# An antibody Fv against a helix-turn-helix protein

The target is a helix-turn-helix domain protein from Methanomassiliicoccales: MEIEEVAKALSSDTRLKILRLLAEGEASAVHVYKVYNERFSDRRERATIYRELEVLFKCNFLVKTYKEESKEIVYRLAARSINLDLIQMTACAGP

The starting binder is an antibody Fv: VH: EVKLLESGPGLVAPSESLSITCTISGFKLPDYPISWIRQPPGKGLEWLGVIDEDGDTEFNSLFKSRLSITRDNSKSQVFLEMDSLQTDDTAMYYCAKDKGWNSLEYWGQGTSVTVSS VL: EIVMTQSPKFMSTSIGDRVNITCKATQNVSEYFTWYQQKPGQSPQALIFLPKYRDTGVPARFTGSGSGTDFTLTINNVKSEDLADYFCLQSFSEEATFGSGTKLEIK

A model of the two together, with the target as the first chain:
């Protein structure tokens, strides 16, 4: 990943809160939406949460898995950490 | 086997209210939202609204002032109420099992409602 | 409100043909989109969830594609049992909306 893309993705308070929720386990988009609005005072519409989940997925912070039994997509963190290499100006998933 | 069965009045006079019961079996009602949809004769599908697992509702803005959706988990039933019916409210009314994001996998057989004098 | 526009409204086809039915949204709905089939005299049935995931028991000749605003249902090798109305549904917003429908008939 480019350092600039990582910095952009992490510059959103809403996206950081979504990452905190997914640190507790994988969840569907609707579950993230409901828990977000239960837990945080800056309530968001469904479309906003869904859009921010897709941004995090396209930036490789999340992976999506289709759950055949429930017939829904769930999101989970792609990695626990991100390592920044300031000499190479790169970012990569950590352990 | 998942089943949903709508039960309604069949015939309703103009300006009166509609009450339809959706009876559920084959899944745990408290775990899932239930959506309501209607289909006027020879026409397309109209999404009416949803009641979620916690009893919160969302409605189609065109019908919101006339609609109420409630649930009774102990009876495995969901109820649709619609006020001030007119002849253009004549339709087949369906309930459907919602996976939580308006994904309607299982539908009832529907109940026909005719609004006529 | 997000409006879903289906095309064509009506299609007449022959057994064995390939059919494309499209649905266009007035706003980006990401992947929160479902196709439904309604055979004559029956309730609608889900076909394809999240543009591309077939429901259980749906034949492989039904495929879906798209994301955002443009979605396509493709029916390969049409069979007589595919005669139905087809509807799309966006589930991105809190107020879900159906497309206007496509009637598929056999010549």
């Amino acid at each position: 990943m480019e350092i600039e893309e990582v910095a952009k993705a992490l510059s959103s308070d809403t996206r950081l809160k979504i990452l905190r929720l997914l640190a507790e386990g994988e969840a569907s988009a609707v579950h993230v939406y409901k828990v977000y609005n239960e837990r945080f005072s800056d309530r968001r519409e469904r479309a906003t949460i869904y859009r921010e989940l897709e941004v995090l997925f396209k930036c490789n912070f999340l992976v999506k898995t289709y759950k055949e039994e429930s017939k829904e997509i769930v999101y989970r963190l792609a990695a626990r950490s991100i390592n920044l290499d300031l000499i190479q100006m790169t970012a990569c998933a950590g352990p | 086997e998942v089943k949903l069965l709508e039960s309604g009045p069949g015939l309703v006079a103009p300006s009166e209210s509609l009450s339809i019961t959706c009876t559920i079996s084959g899944f745990k009602l408290p775990d899932y939202p239930i959506s309501w949809i209607r289909q006027p004769p020879g026409k397309g599908l109209e999404w009416l609204g949803v009641i979620d697992e916690d009893g919160d509702t969302e409605f189609n803005s065109l019908f919101k002032s006339r609609l109420s959706i409630t649930r009774d988990n102990s009876k495995s039933q969901v109820f649709l109420e619609m006020d001030s019916l007119q002849t253009d409210d004549t339709a087949m009314y369906y309930c459907a099992k919602d996976k939580g994001w308006n994904s309607l996998e299982y539908w009832g057989q529907g109940t026909s409602v005719t609004v006529s004098s | 409100e997000i409006v879903m526009t289906q095309s064509p409204k009506f299609m007449s086809t022959s057994i064995g043909d390939r059919v494309n039915i499209t649905c266009k949204a007035t706003q980006n709905v990401s992947e929160y989109f479902t196709w439904y089939q309604q055979k004559p005299g029956q309730s609608p049935q889900a076909l394809i969830f999240l543009p591309k995931y077939r429901d259980t028991g749906v034949p492989a000749r039904f495929t879906g594609s798209g994301s955002g605003t443009d979605f396509t249902l493709t029916i390969n090798n049409v069979k007589s049992e595919d005669l139905a109305d087809y509807f799309c549904l966006q589930s991105f917003s809190e107020e879900a909306t159906f497309g206007s429908g496509t009637k598929l008939e056999i010549k």

The site spans helical residues (A29, V30, K34, R46, A47, Y50, R51, E54), strand residues (K64, Y66, K71, E72, I73, Y75) and loop residues (S28, E45, S70). Binder residues carry HC or LC for heavy or light chain and are numbered sequentially along each; unlabelled residues are the target's.

All structures and binding effects here are predicted by computation, not measured in a laboratory. Each mutant is built on the reference, the best design so far, and replaces it only by ranking better.

## The helical face and its neighbours

HC P33G + LC S30F ranks better than the start and becomes the reference. LC S30 only grazes E54, whereas phenylalanine lies against R51 and E54, whose side-chain stems offer a surface for a ring. HC 33 has no steady contact in either form, though HC D54 gains a salt bridge to K34. The added packing is a plausible cause, but neither mutation is tested alone.

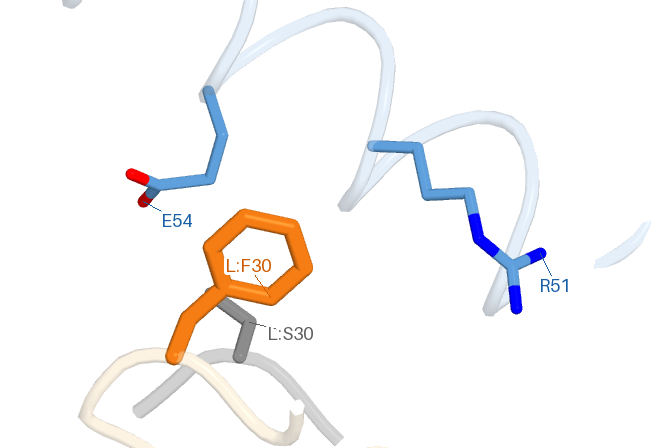
LC S30F beside R51 and E54, with the old side chain gray, the new one orange and target residues blue. Only one of the repeated predictions is pictured each time, with dashes for its possible hydrogen bonds; the discussion ignores those that don't recur across predictions.

LC L50R + LC E94R ranks worse. At LC 50, arginine keeps leucine's contacts with Y66 and I73 but not E72. LC R94 still rests on R46, now setting positive charge against positive charge, and the salt bridge from HC E105 to K71 disappears. Repulsion may contribute to the decline.

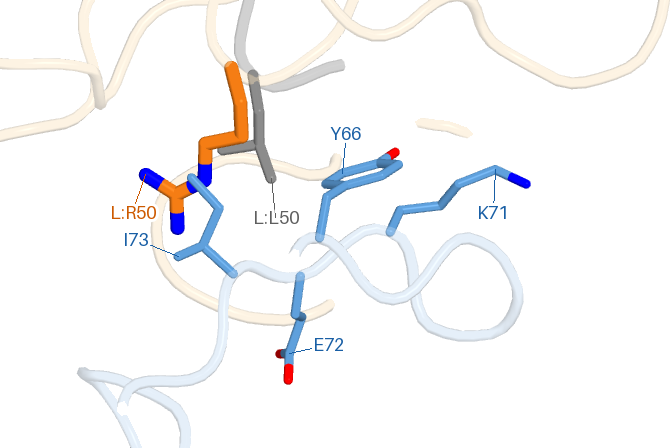
LC L50R with target Y66, K71, E72 and I73.

## Around K34 and K71

The mutant HC D52Q + HC E105D ranks far worse. In the reference, HC D52 forms a salt bridge with K34, and HC E105 with K71. Neutral glutamine merely brushes K34 and R46, while aspartate, a carbon shorter than glutamate, hardly reaches K71. Both charge and reach probably matter, although their shares cannot be separated.

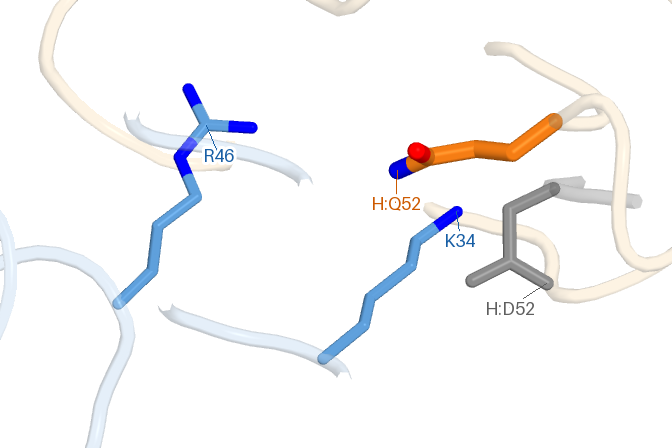
HC D52Q with target K34 and R46.

With HC S103D + LC L50Q, the ranking is worse. HC 103 only skims K71 before and after, so the new acid finds no partner. Polar glutamine at LC 50 holds I73 but gives up Y66 and E72. Farther away, HC D52 loses its bridge to K34, so the cost may not be purely local.

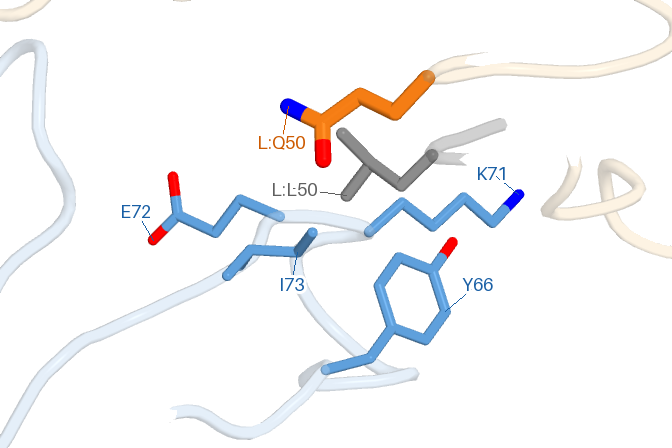
LC L50Q with target Y66, K71, E72 and I73.

HC G100D + LC L50I also ranks worse. Where glycine hardly meets the target, HC D100 hydrogen-bonds to S28 and packs against V30, but sits near the like-charged E72. Isoleucine at LC 50 keeps Y66 and I73 and leaves E72, and HC E53 loses its bridge to K34. This mutant alone cannot show which mutation is costly.

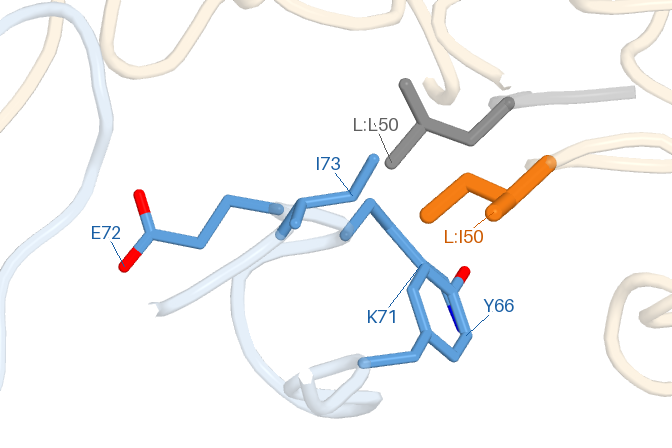
LC L50I with target Y66, K71, E72 and I73.

## CDR-L1 and K64

LC E31D ranks about level with the reference, which stays. Either acid forms a salt bridge with K64. The shorter one avoids glutamate's close approach to E54, with no evident benefit.

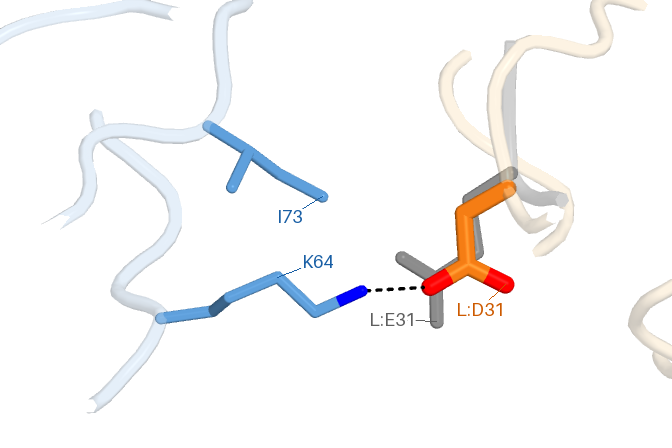
LC E31D with target K64 and I73.

LC E31Q + LC F92K ranks far worse, and the model cannot place the binder with confidence. The mutations remove the charge that pairs with K64 and swap a ring lying on A47, Y50 and R51 for a lysine. A cation seems a poor fit so near R51, but without a reliable structure this is conjecture.

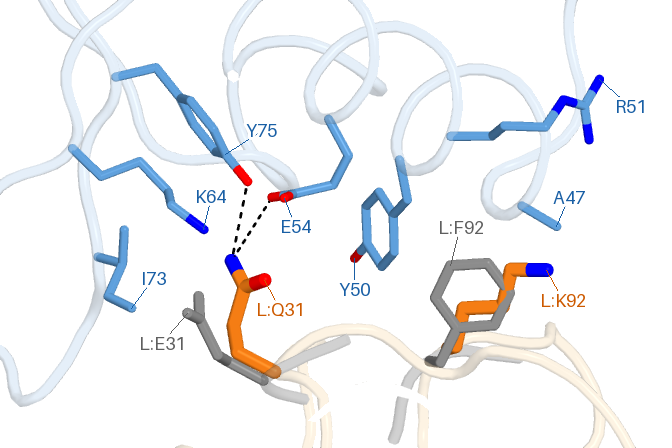
LC E31Q + LC F92K with target A47, Y50, R51, E54, K64, I73 and Y75.

HC G100D + LC E31D ranks better, and both mutations are carried forward. LC D31 keeps the K64 bridge, while HC D100 makes only light contact with S28, V30, Y50 and E72, which does little to explain the gain. Since LC E31D alone is neutral, HC G100D is the likelier source. That in turn casts suspicion on LC L50I in the earlier pairing.

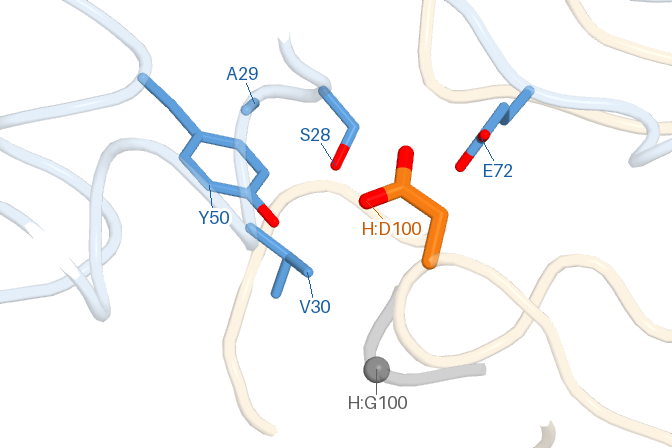
HC G100D with target S28, A29, V30, Y50 and E72.

## Between the strands and the helices

On its own, LC L50A ranks better and gives the new reference. Alanine retains Y66 and I73 while releasing E72, and LC Y32 now packs against I73 too. Arginine, glutamine and isoleucine also release E72, so that loss cannot explain the different outcomes. More likely, the position is tight and a small side chain lets its neighbours settle.

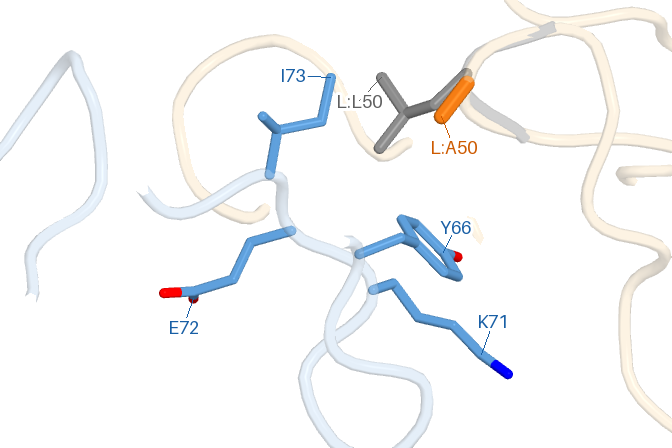
LC L50A with target Y66, K71, E72 and I73.

HC D100N + LC F92M ranks better again and takes over as the reference. In the preceding design, HC D100 bonds to S28 and touches V30 but crowds the acidic E72. Asparagine keeps the S28 and V30 contacts and hydrogen-bonds to E72, since an amide can donate where a carboxylate cannot. Methionine at LC 92 keeps A47 and Y50 but loses R51 and a backbone hydrogen bond to R46, while LC E94 gains a bond to the A47 backbone. Relief of repulsion is an attractive explanation, though either mutation may contribute.

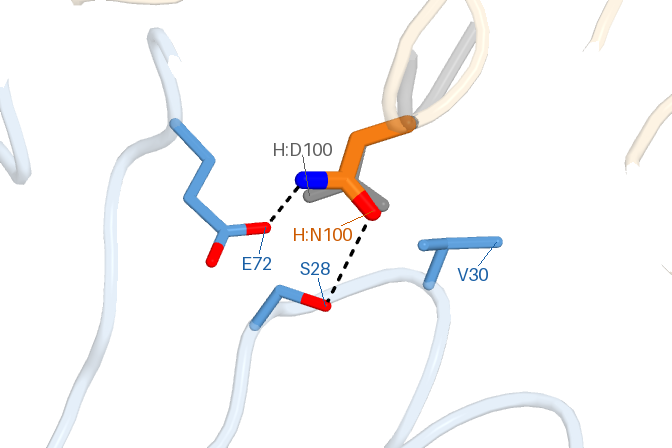
HC D100N with target S28, V30 and E72.

## CDR-H2 and the R46 edge

HC E58D leaves the ranking essentially unchanged and is not kept. Glutamate has no steady partner and aspartate only brushes R46, as suits a peripheral position. HC S103 loses its hydrogen bond to the K71 backbone without apparent cost.

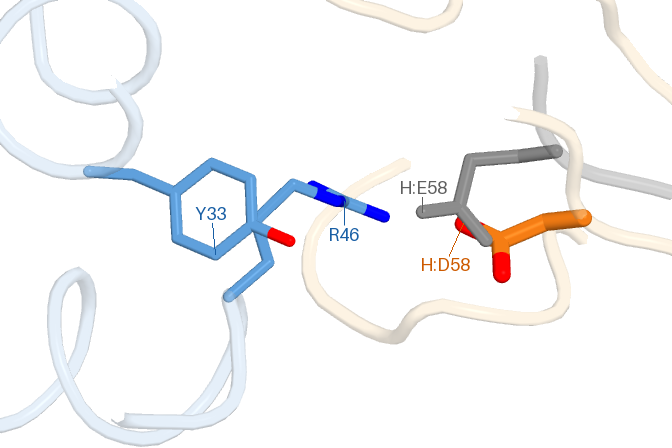
HC E58D with target Y33 and R46.

The pair HC D52W + HC N100D ranks worse. Tryptophan scarcely touches K34, and the salt bridges from both HC D52 and HC D56 are gone. At HC 100, aspartate loses the hydrogen bonds to S28 and E72 and again brings negative charge close to E72.

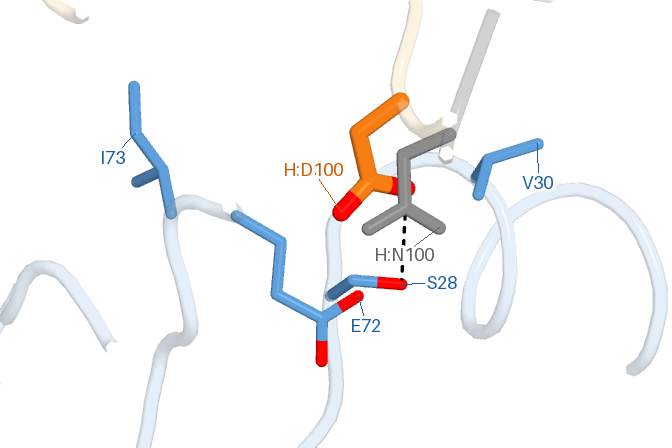
HC N100D with target S28, V30, E72 and I73.

HC D52W alone ranks worse as well, so it is enough to cause a decline. The indole finds no stable contact, and HC D54 and HC D56 also lose K34, although HC E53 picks it up. A bulky, uncharged residue apparently disrupts the acidic cluster around this lysine.

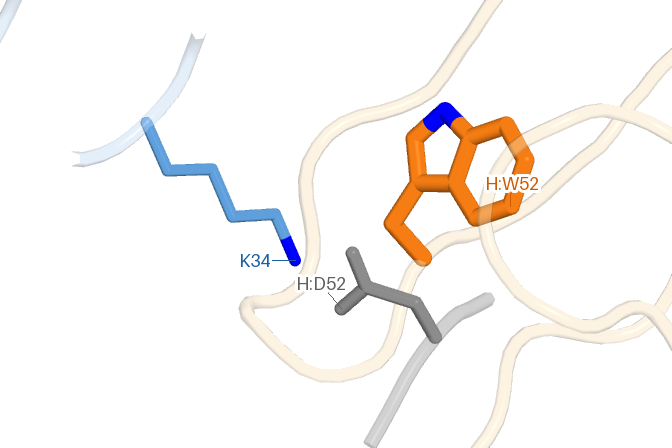
HC D52W with target K34.

For HC E53D + LC E94N, the ranking hardly moves and the reference stands. HC 53 goes from no steady contact to a salt bridge with K34, while HC D56 loses its own. LC N94 removes a like charge near E45 but gives up glutamate's packing on R46 and its bonds to the R46 and A47 backbone. Gains and losses may cancel at each spot.

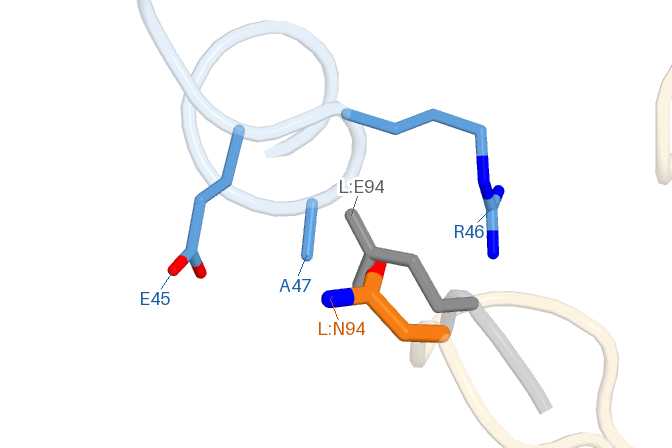
LC E94N with target E45, R46 and A47.

## The light-chain tyrosines

LC A50L + LC Y53R ranks far worse. Both positions still touch Y66, and LC 50 still touches I73, but LC F49 loses Y66. Restoring leucine undoes an earlier gain, and arginine replaces a ring with a positive charge on lysine-bearing strands. Both may cost something, though the small contact changes do not explain so large a drop.

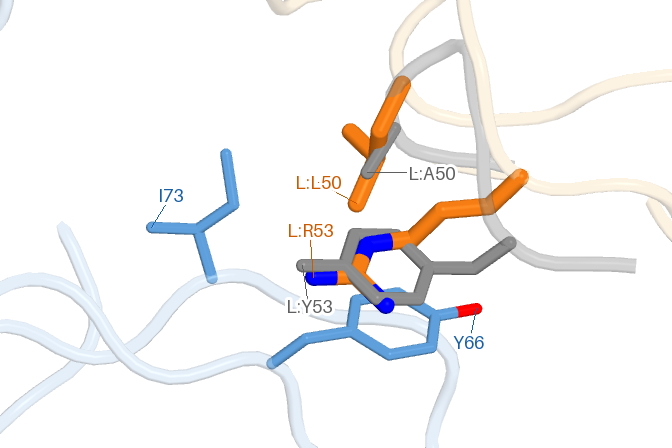
LC A50L + LC Y53R with target Y66 and I73.

The ranking is also far worse for LC D31Y + LC Y32L. Tyrosine at LC 31 trades the K64 salt bridge for packing on I73 and Y75 and a hydrogen bond to Y75. Leucine at LC 32 keeps Y50 but loses I73 and, lacking a hydroxyl, the original bond to Y75. Reaching the same residues from next door does not seem to compensate.

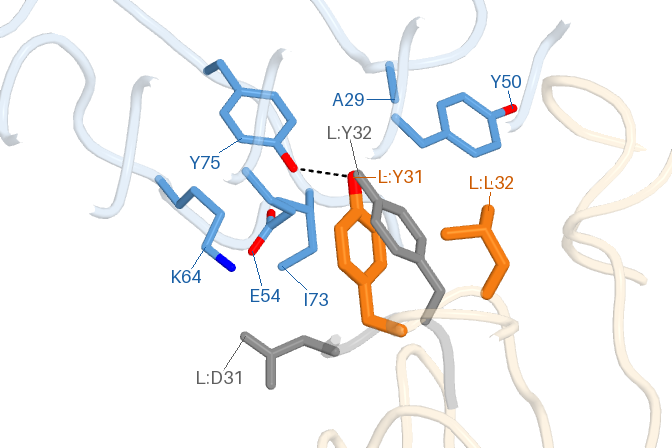
LC D31Y + LC Y32L with target A29, Y50, E54, K64, I73 and Y75.

LC Y32L + LC Y53K likewise ranks far worse. LC L32 again keeps only Y50, LC K53 stays against Y66, and LC M92 loses Y50. Each of these tyrosines is replaced only alongside another mutation, so the pattern suggests that they matter without establishing either one's share.

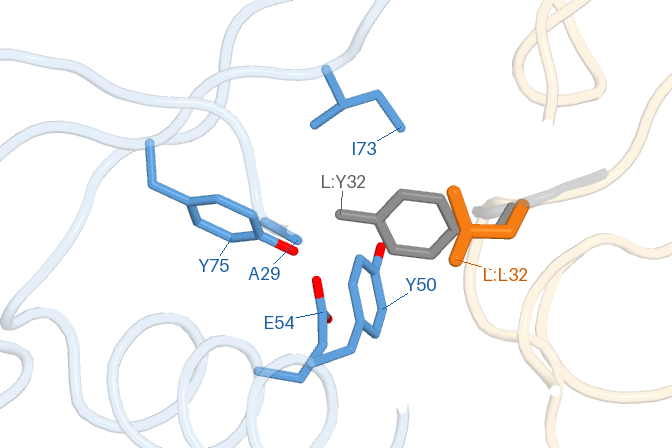
LC Y32L with target A29, Y50, E54, I73 and Y75.

## The whole interface

The best design carries HC P33G + HC G100N + LC S30F + LC E31D + LC L50A + LC F92M. It ranks far better than the start, and its interface is predicted with confidence.

Its sequences are: VH: EVKLLESGPGLVAPSESLSITCTISGFKLPDYGISWIRQPPGKGLEWLGVIDEDGDTEFNSLFKSRLSITRDNSKSQVFLEMDSLQTDDTAMYYCAKDKNWNSLEYWGQGTSVTVSS VL: EIVMTQSPKFMSTSIGDRVNITCKATQNVFDYFTWYQQKPGQSPQALIFAPKYRDTGVPARFTGSGSGTDFTLTINNVKSEDLADYFCLQSMSEEATFGSGTKLEIK

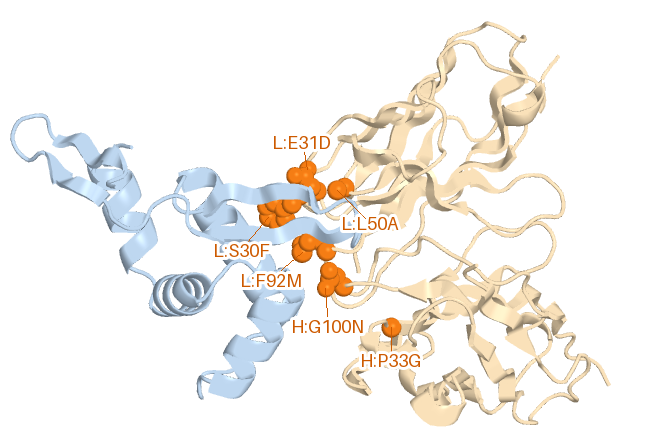
The final complex, with the target pale blue, the binder pale orange and side chains that differ from the start as orange spheres.

The predictions favor acids facing the target's lysines. HC D52, supported by HC D54 and HC D56, meets K34. HC E105 and LC D55 meet K71, and either acid at LC 31 serves K64.

Between these charges, the favored surface is largely aromatic or nonpolar. LC F30 covers R51 and E54, LC Y32 spans Y50, I73 and Y75, LC F49 and LC Y53 rest on Y66, LC M92 on A47 and Y50, and HC W101 on V30 and R46. The models prefer a small residue at LC 50 and, more tentatively, a neutral amide at HC 100 between S28 and E72.

They argue against bulk at LC 50 and against removing the charge at HC 52. On evidence from paired mutations only, they also disfavor shortening HC E105, replacing LC Y32 or LC Y53, and adding positive charge along the light-chain face.